Designing a nanobody against acylphosphatase

Target, acylphosphatase from Bacillaceae: MVRLHITVSGNVQGVGYRYFAQMKASQFGITGWVRNLSEGGVEIVAVGDRENLEQFMDSLREGNPFSKVTDISFVELEDTEPFHSFKIKY

Starting nanobody, numbered sequentially along the chain: EVQLVESGGGLVQPGGSLTLSCAASGFTVSNYKFAWYRQAPGKKRELVAYINHNGPPPYMKSVKGRFTISRDNAKNSVYLQMNSLRAEDTAVYYCAATQNDPPERYWGQGTLVTVSS

The two are predicted to dock like this:
């Protein structure tokens, strides 16, 4: 189990990106949350197996058809306790 | 017989630069996702950066802007350019190759990077 704090930059707000992230999290068994940042971009906390998290992050990097991801960064966190689901936060 | 061989580690002063190399054999680099991991003494192995076919490479926040991952498909090699090195970057750096179907991961032996005065 790994926990990542992920920051996604680009044209990723107002284009369905958070719903896309939630769908991909479900696909790869990832728990956590996603929200829009006030300065632009998207913030994600994701917990899952290392291999599944890497596939999830690949999906985030590619984005959905209406988005354009220009940068993605992450921090590995110490607490790996999973969430109950993957939720959109507002 | 998949093999990954890292090179380029060494002792460097803070603020210095190193280029790590990872030579792959037994598979084609363009068909795999490649990553650099590092493990400092007493710490868990952590993802530093990875590179796949499309899109911007993801970076660990503390190295973003200082490190650049790249690959040369013709040479079947992956690189990590490390600039503005800090003491906190001291670790054994590992190259990893991953495919998703079937899910498999291969590791190199590691190359030591020491950042010290």
């Amino acid at each position: 189990m790994v926990r990542l704090h992920i920051t996604v930059s680009g044209n990723v707000q107002g284009v369905g990106y958070r719903y896309f992230a939630q769908m991909k999290a479900s696909q790869f068994g990832i728990t956590g949350w996603v929200r829009n940042l006030s300065e632009g971009g998207v913030e994600i906390v994701a917990v899952g197996d290392r291999e599944n998290l890497e596939q999830f992050m690949d999906s985030l990097r590619e984005g959905n058809p209406f988005s354009k991801v220009t940068d993605i960064s992450f921090v590995e966190l110490e607490d790996t306790e999973p969430f109950h689901s993957f939720k959109i936060k507002y | 017989e998949v093999q990954l061989v890292e090179s380029g580690g060494g002792l460097v002063q803070p603020g210095g630069s190193l280029t790590l190399s990872c030579a792959a054999s037994g598979f084609t680099v363009s068909n795999y996702k490649f990553a650099w991991y590092r493990q400092a003494p007493g710490k868990k192995r952590e993802l530093v950066a990875y590179i796949n076919h499309n899109g911007p490479p993801p970076y660990m926040k503390s190295v973003k802007g200082r490190f650049t991952i790249s690959r040369d498909n013709a040479k079947n090699s992956v690189y990590l350019q490390m600039n503005s090195l800090r003491a906190e970057d001291t670790a054994v750096y590992y190259c990893a190759a991953t495919q998703n179907d079937p899910p498999e991961r291969y590791w190199g032996q590691g190359t030591l990077v020491t950042v010290s005065s």

All structures and effects on binding here are computed by structure prediction rather than measured.

The first variant, with nanobody mutations p.Asn52Ser, p.Pro56Ala and p.Tyr59Gln, underperforms the starting design in silico. In CDR2, Pro56 normally rests against target Arg61, Val69, Thr70 and Asp71, Tyr59 pairs its backbone with target Ile72 and Phe74, and Asn52 makes little contact. Alanine offers less surface than proline, but the variant has no reliable pose to test that explanation. The start remains the working design.

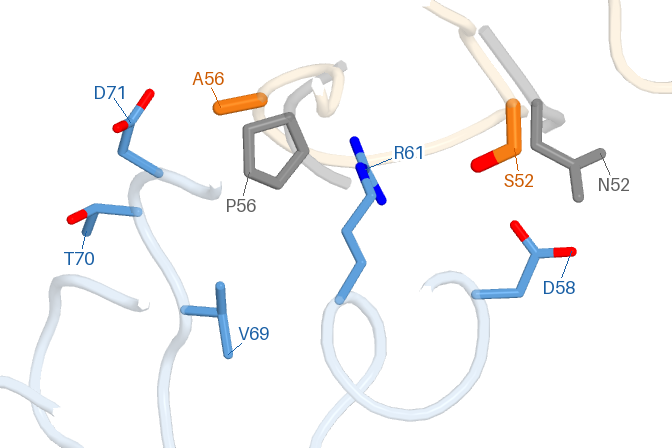
Mutations p.Pro56Ala and p.Asn52Ser (old side chains gray, new orange) beside target Asp58, Arg61, Val69, Thr70 and Asp71 (blue). These views use one predicted model apiece and draw its polar contacts as dashes; the description keeps to bonds found in a majority of the models.

Combining p.Tyr50Phe, p.Asn54Arg and p.Pro56Gln gives a predicted loss. Lacking the hydroxyl, binder Phe50 cannot hydrogen bond to target Asp58, and Gln56 only grazes the surface that proline covered. Binder Arg54 trades a backbone hydrogen bond to target Arg61 for a salt bridge with Glu62, apparently too little compensation.

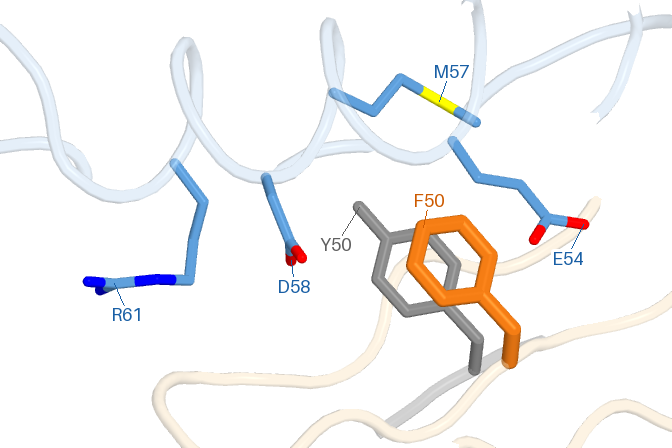
Mutation p.Tyr50Phe with target Glu54, Met57, Asp58 and Arg61.

With p.Pro56Gln, p.Pro58Val and p.Thr98Ser, the predicted loss is large. Binder Thr98 is peripheral, but Pro58 normally covers target Met57, Arg61, Ile72 and Phe74, a largely hydrophobic patch between helix and strand. Replacing both prolines may unsettle this part of CDR2, though the variant cannot be placed reliably.

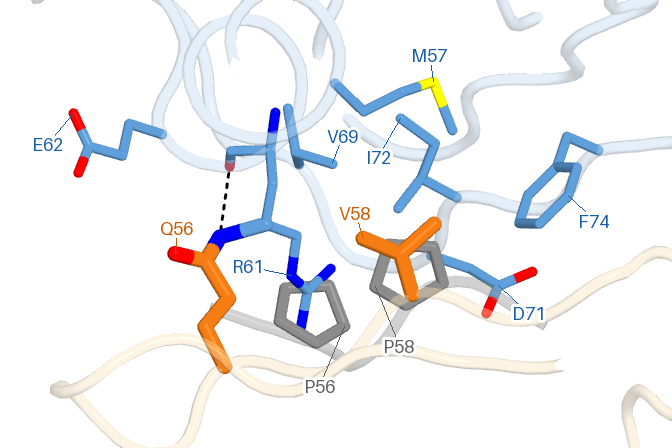
Mutations p.Pro58Val and p.Pro56Gln near target Met57, Arg61, Ile72 and Phe74.

The set p.Asn52Gly, p.Gly55His and p.Arg105Thr is predicted to be very damaging. Binder Asn52 and Gly55 only brush the target, whereas Arg105 in CDR3 forms a salt bridge with target Glu54. Losing that charge is a plausible cause, but no trustworthy complex emerges.

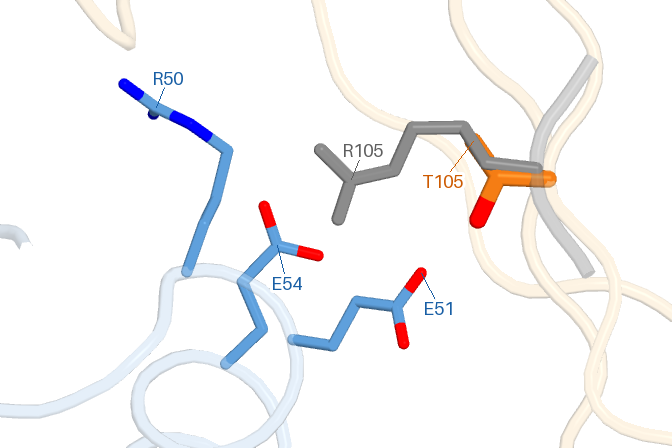
Mutation p.Arg105Thr laid onto the earlier pose, with target Arg50, Glu51 and Glu54.

A variant carrying p.Lys33Pro, p.Asn52Lys and p.Tyr59Ile underperforms badly in silico. Its pose is unresolved, but proline cannot reproduce the salt bridges from CDR1 Lys33 to target Glu54 and Asp58, and it may also distort the backbone.

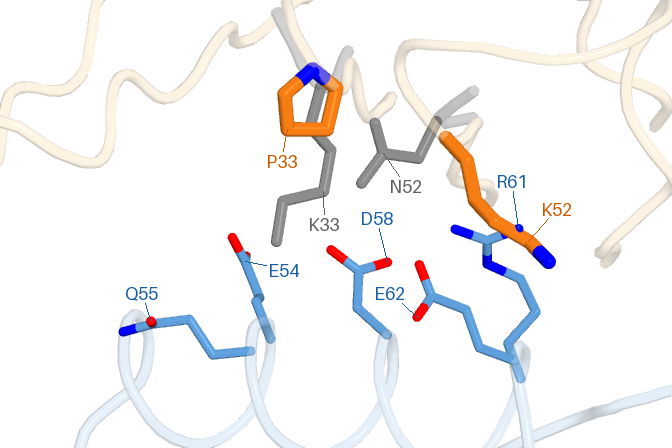
Mutations p.Lys33Pro and p.Asn52Lys laid onto the earlier pose, near target Glu54, Asp58 and Arg61.

Together, p.Pro56Trp, p.Pro57Thr and p.Pro103Lys give a predicted gain. Binder Trp56 leaves the proline's contacts with target Val69 to Asp71 and lies across Asp58, Arg61 and Glu62, while Thr57 makes no persistent contact. In CDR3, Lys103 leans on target Glu51, which proline scarcely reached, and a positive side chain probably suits this acidic helix.

Neighbouring contacts shift too. Binder Tyr50 moves a hydrogen bond from the backbone of target Asp58 to that of Glu54, and binder Leu47 gains a backbone hydrogen bond to target Glu76. Binder Lys33 and Asn54 lose their bonds to target Glu54 and Arg61, respectively. No mutation can be credited alone, and all three enter the working design.

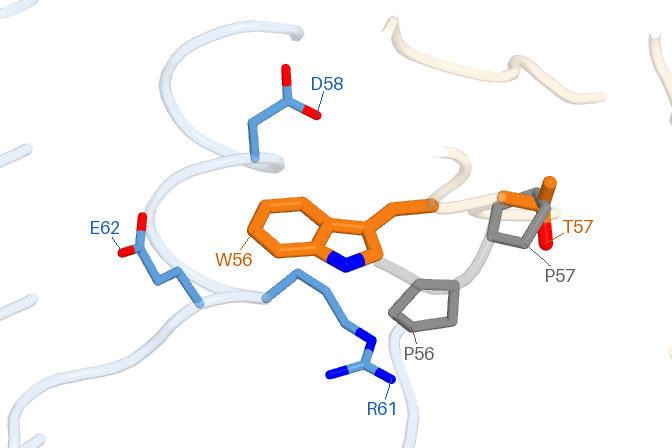
Mutations p.Pro56Trp and p.Pro57Thr with target Asp58, Arg61 and Glu62, the old binder laid onto the new pose.

Introducing p.Asn52Tyr, p.Trp56Ile and p.Tyr59Phe brings a predicted loss. The nanobody docks differently: Tyr52 meets target His5, Thr7 and Ser73 instead of Asp58, and binder Ile56 meets target Thr7 and Leu37. Binder residue 59 loses its backbone pairing with target Phe74, and the new contacts seem a poor exchange.

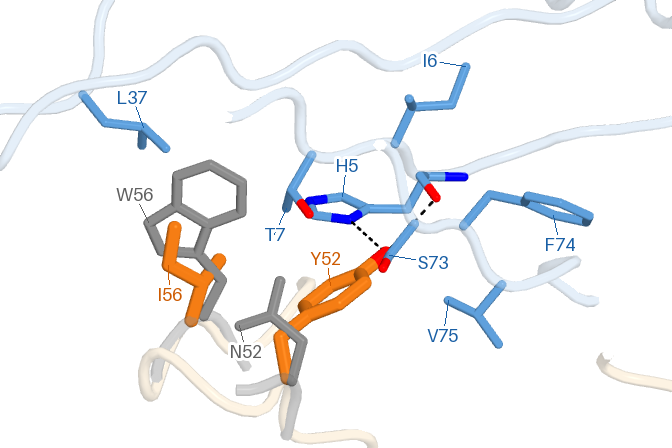
Mutations p.Asn52Tyr and p.Trp56Ile with target His5, Thr7, Leu37 and Ser73, the old binder laid onto the new pose.

For p.Trp56Asn, p.Tyr59Phe and p.Thr98His, the result is a large predicted loss. The binder gives up the indole at 56 and the hydroxyl at 59, and gains bulk at 98, near target Glu51 and Glu54. Without a dependable pose, the contacts cannot say which matters.

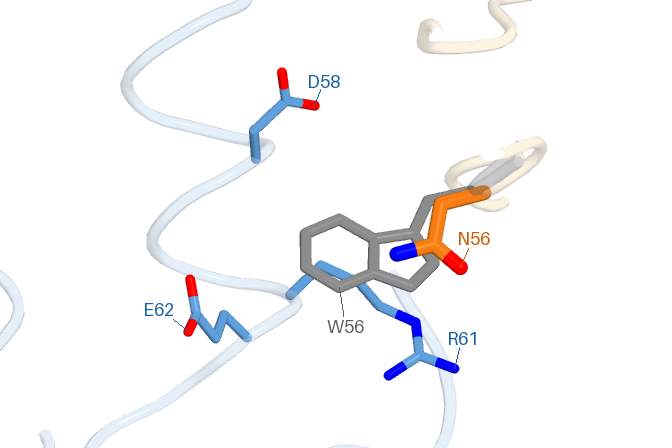
Mutation p.Trp56Asn laid onto the earlier pose, with target Asp58, Arg61 and Glu62.

The combination p.Trp56Tyr, p.Pro58Val and p.Arg105Tyr is predicted to be severely damaging. In the working design, Arg105 forms salt bridges with target Glu51 and Glu54, which neutral tyrosine cannot do. Valine may also fit poorly against target Phe74, although the docking is too uncertain to tell.

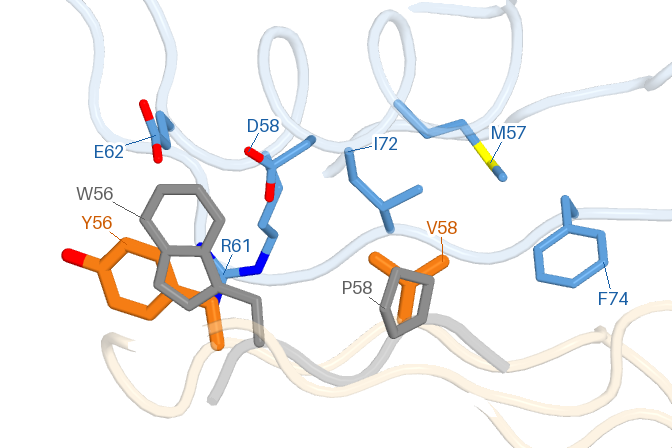
Mutations p.Trp56Tyr and p.Pro58Val near target Met57, Arg61, Glu62 and Phe74.

Making p.Lys33Arg, p.Tyr50Asn and p.Arg105Gly produces a steep predicted loss. All three original side chains engage the target helix between Glu51 and Asp58. Arginine keeps the charge at binder position 33, so losing the Tyr50 ring and the Arg105 charge seems the likelier cause, with no credible pose to confirm it.

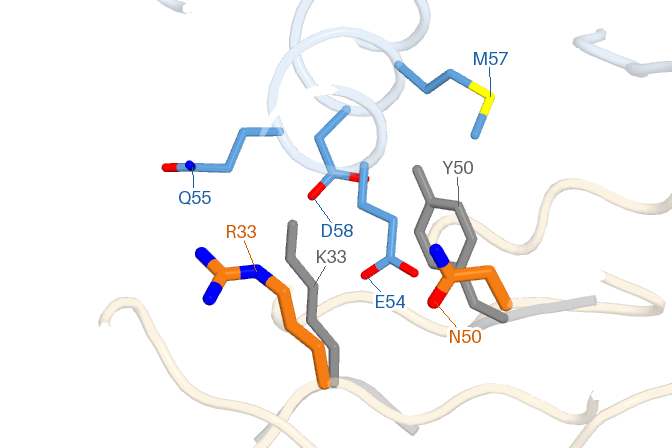
Mutations p.Tyr50Asn and p.Lys33Arg laid onto the earlier pose, with target Glu54, Gln55, Met57 and Asp58.

The variant with p.Trp56Asn, p.Pro58Ile and p.Asn100Trp outperforms the working design in silico by a wide margin. Where binder Pro58 reaches only target Phe74, Ile58 spans Met57, Arg61, Ile72 and Phe74, putting a branched hydrocarbon on the hydrophobic patch. In CDR3, Trp100 covers target Glu51, Glu54 and Gln55, where asparagine meets only Gln55. The smaller binder Asn56 retains contact with target Arg61, to which binder Thr57 adds a backbone hydrogen bond.

The broader packing plausibly outweighs what is lost: the recently gained hydrogen bonds of binder Leu47 and Tyr50, and the latter's contact with target Met57. The effects cannot be separated, and all three mutations carry forward.

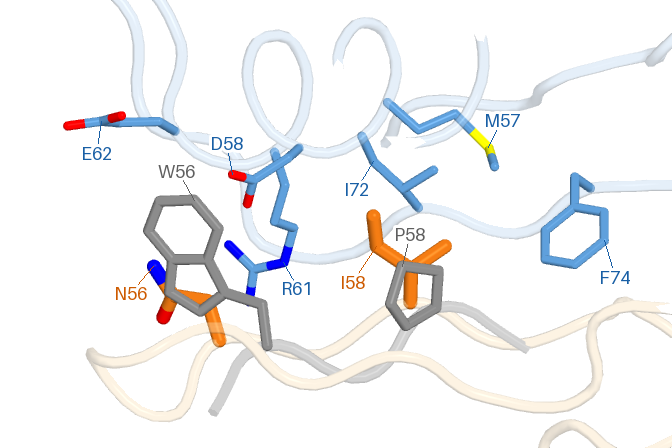
Mutations p.Pro58Ile and p.Trp56Asn near target Met57, Arg61, Ile72 and Phe74.

Next, p.Trp100His, p.Lys103Gln and p.Arg105His cause a large predicted loss. Binder His100 keeps only target Gln55, and Gln103 offers target Glu51 a hydrogen bond in place of the salt bridge that Lys103 now makes. Binder His105 lets go of target Glu54. CDR3 appears to miss both its surface and its positive charge.

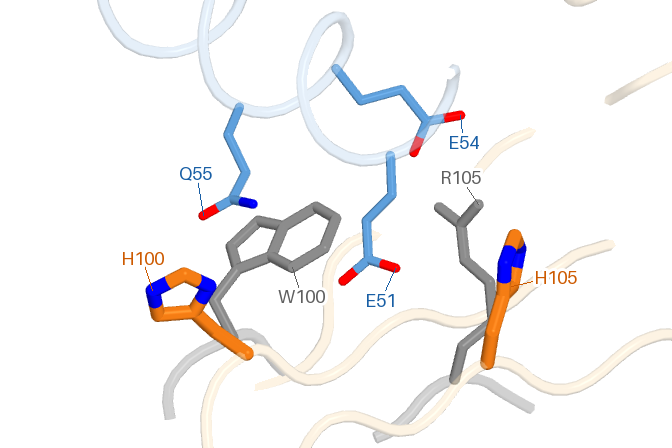
Mutations p.Trp100His and p.Arg105His with target Glu51, Glu54 and Gln55.

With p.Asn52Gly, p.Ile58Leu and p.Lys103Asn, the nanobody heavily underperforms in silico. It gives up the side chains that hydrogen bond to target Asp58 and pair with the charge of target Glu51. No convincing pose remains, so whether leucine could stand in for binder Ile58 stays open.

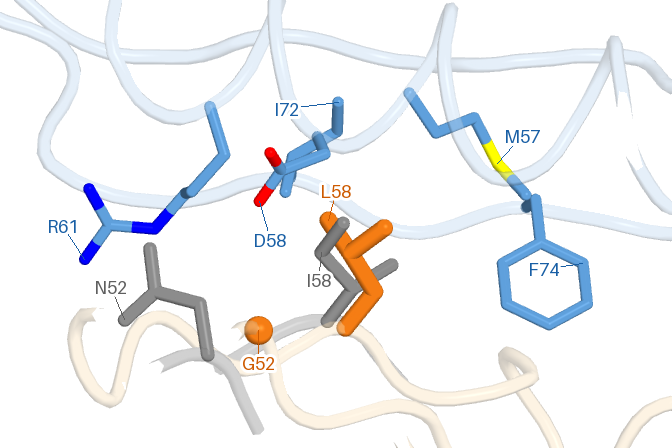
Mutations p.Ile58Leu and p.Asn52Gly near target Met57, Asp58, Ile72 and Phe74.

The mutations p.Asn52Arg, p.Asn56Pro and p.Thr57Ile are predicted to be highly damaging. The original residues hold CDR2 against target Asp58 and Arg61. A long, positive Arg52 might sit badly near target Arg61, but the placement is too doubtful to establish this.

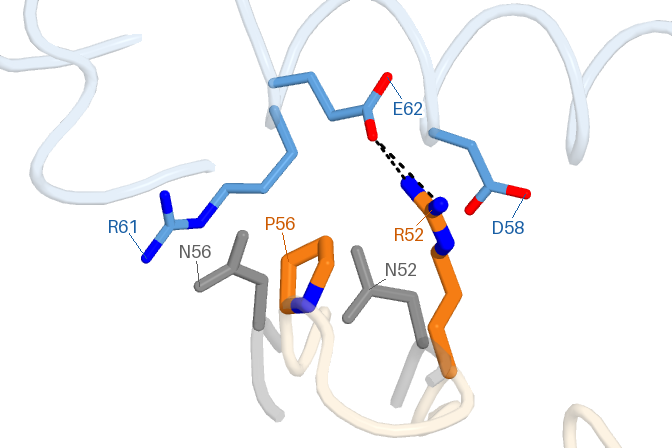
Mutations p.Asn52Arg and p.Asn56Pro with target Asp58, Arg61 and Glu62.

Combining p.His53Ser, p.Pro102Ser and p.Lys103Ser leads to a major predicted loss. Binder residue 53 has no lasting contact either way, and Ser102 picks up target Gln55. Short, neutral Ser103 loses the salt bridge to target Glu51, however, and binder Trp100 comes away from target Glu51 and Gln55, suggesting that its packing depends on the surrounding loop.

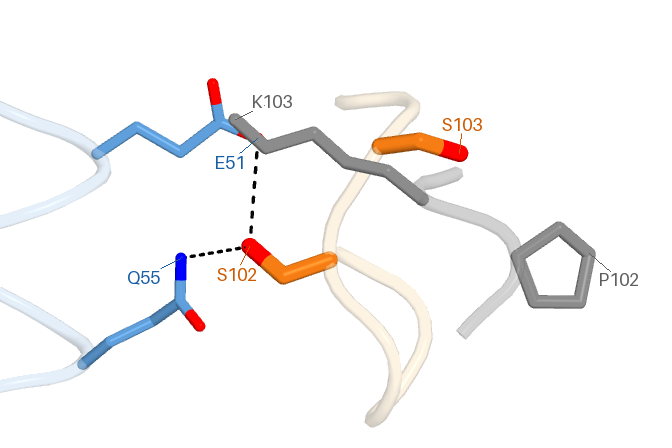
Mutations p.Lys103Ser and p.Pro102Ser with target Glu51 and Gln55.

A variant bearing p.Tyr50Trp, p.Asn56Tyr and p.Tyr59Ala underperforms in silico. Binder Trp50 contacts target Glu54 instead of Asp58, a possible cost even though binder Tyr56 adds contact with target Glu62. Binder Ala59 still pairs with the backbone of target Phe74, so that bond needs no aromatic ring.

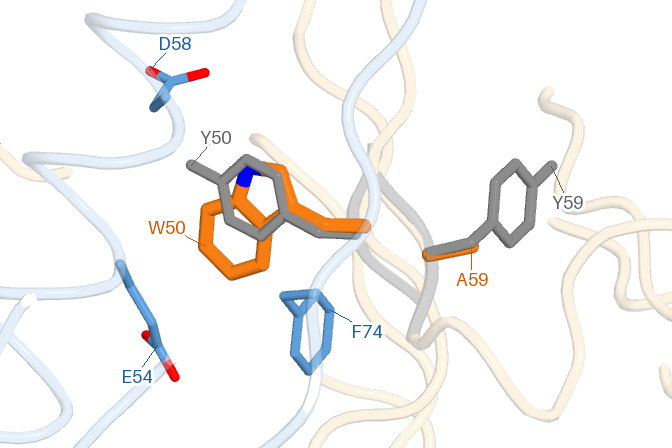
Mutations p.Tyr59Ala and p.Tyr50Trp with target Glu54, Asp58 and Phe74.

Introducing p.Phe34Met, p.Pro102Ser and p.Lys103Arg gives a large predicted loss. Binder residues 34 and 102 stay out of regular contact, while Arg103 keeps the charge but pairs with target Asp49 instead of Glu51. Binder Trp100 again loses target Glu51 and Gln55, and binder Thr57 loses its bond to target Arg61. New bonds from binder Lys33 and Tyr50 to target Glu54 do not appear to compensate. Both Ser102 variants disturb Trp100, hinting that proline shapes the loop, although both also replace Lys103.

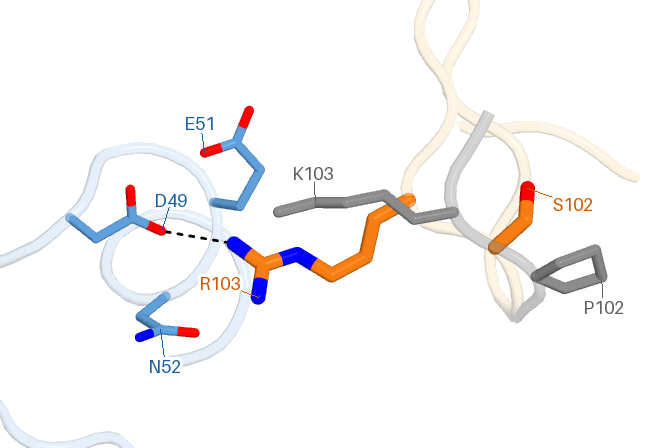
Mutations p.Lys103Arg and p.Pro102Ser with target Asp49, Glu51 and Asn52, the old binder laid onto the new pose.

The best design overall differs from the start by p.Pro56Asn, p.Pro57Thr, p.Pro58Ile, p.Asn100Trp and p.Pro103Lys. It far outperforms the start in silico, and its interface is predicted with confidence.

Final nanobody: EVQLVESGGGLVQPGGSLTLSCAASGFTVSNYKFAWYRQAPGKKRELVAYINHNGNTIYMKSVKGRFTISRDNAKNSVYLQMNSLRAEDTAVYYCAATQWDPKERYWGQGTLVTVSS

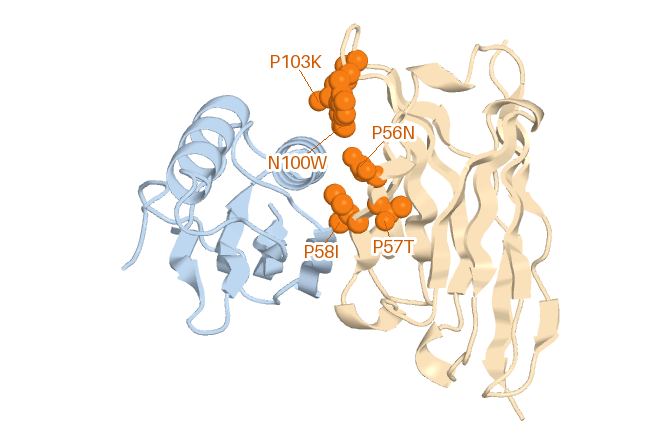
The final complex, with the target pale blue, the binder pale orange and side chains that differ from the start as orange spheres.

Along the target's acidic helix, the predictions favor well-placed positive side chains: binder Lys103, Arg105 and Lys33 opposite target Glu51, Glu54 and Asp58, respectively. They also favor a broad aromatic, Trp100, over that helix, with binder Tyr50 and a small hydrogen-bonding Asn52 at target Asp58.

Between helix and strand, the preferred design puts hydrophobic Ile58 against target Met57, Ile72 and Phe74, while binder Asn56 and the Thr57 backbone meet target Arg61. Along the strand, binder residues 59 and 61 pair with the backbone of target Phe74, framework Leu47 and Met60 lie against that residue, and binder Lys64 pairs with target Asp71.

The predictions disfavor variants that strip positive charge from CDR3, replace binder Pro102 and Lys103 together, alter Tyr50 or Asn52, or put valine or leucine at binder position 58. Because every variant combines mutations, these preferences are inferred from combinations rather than established for single residues.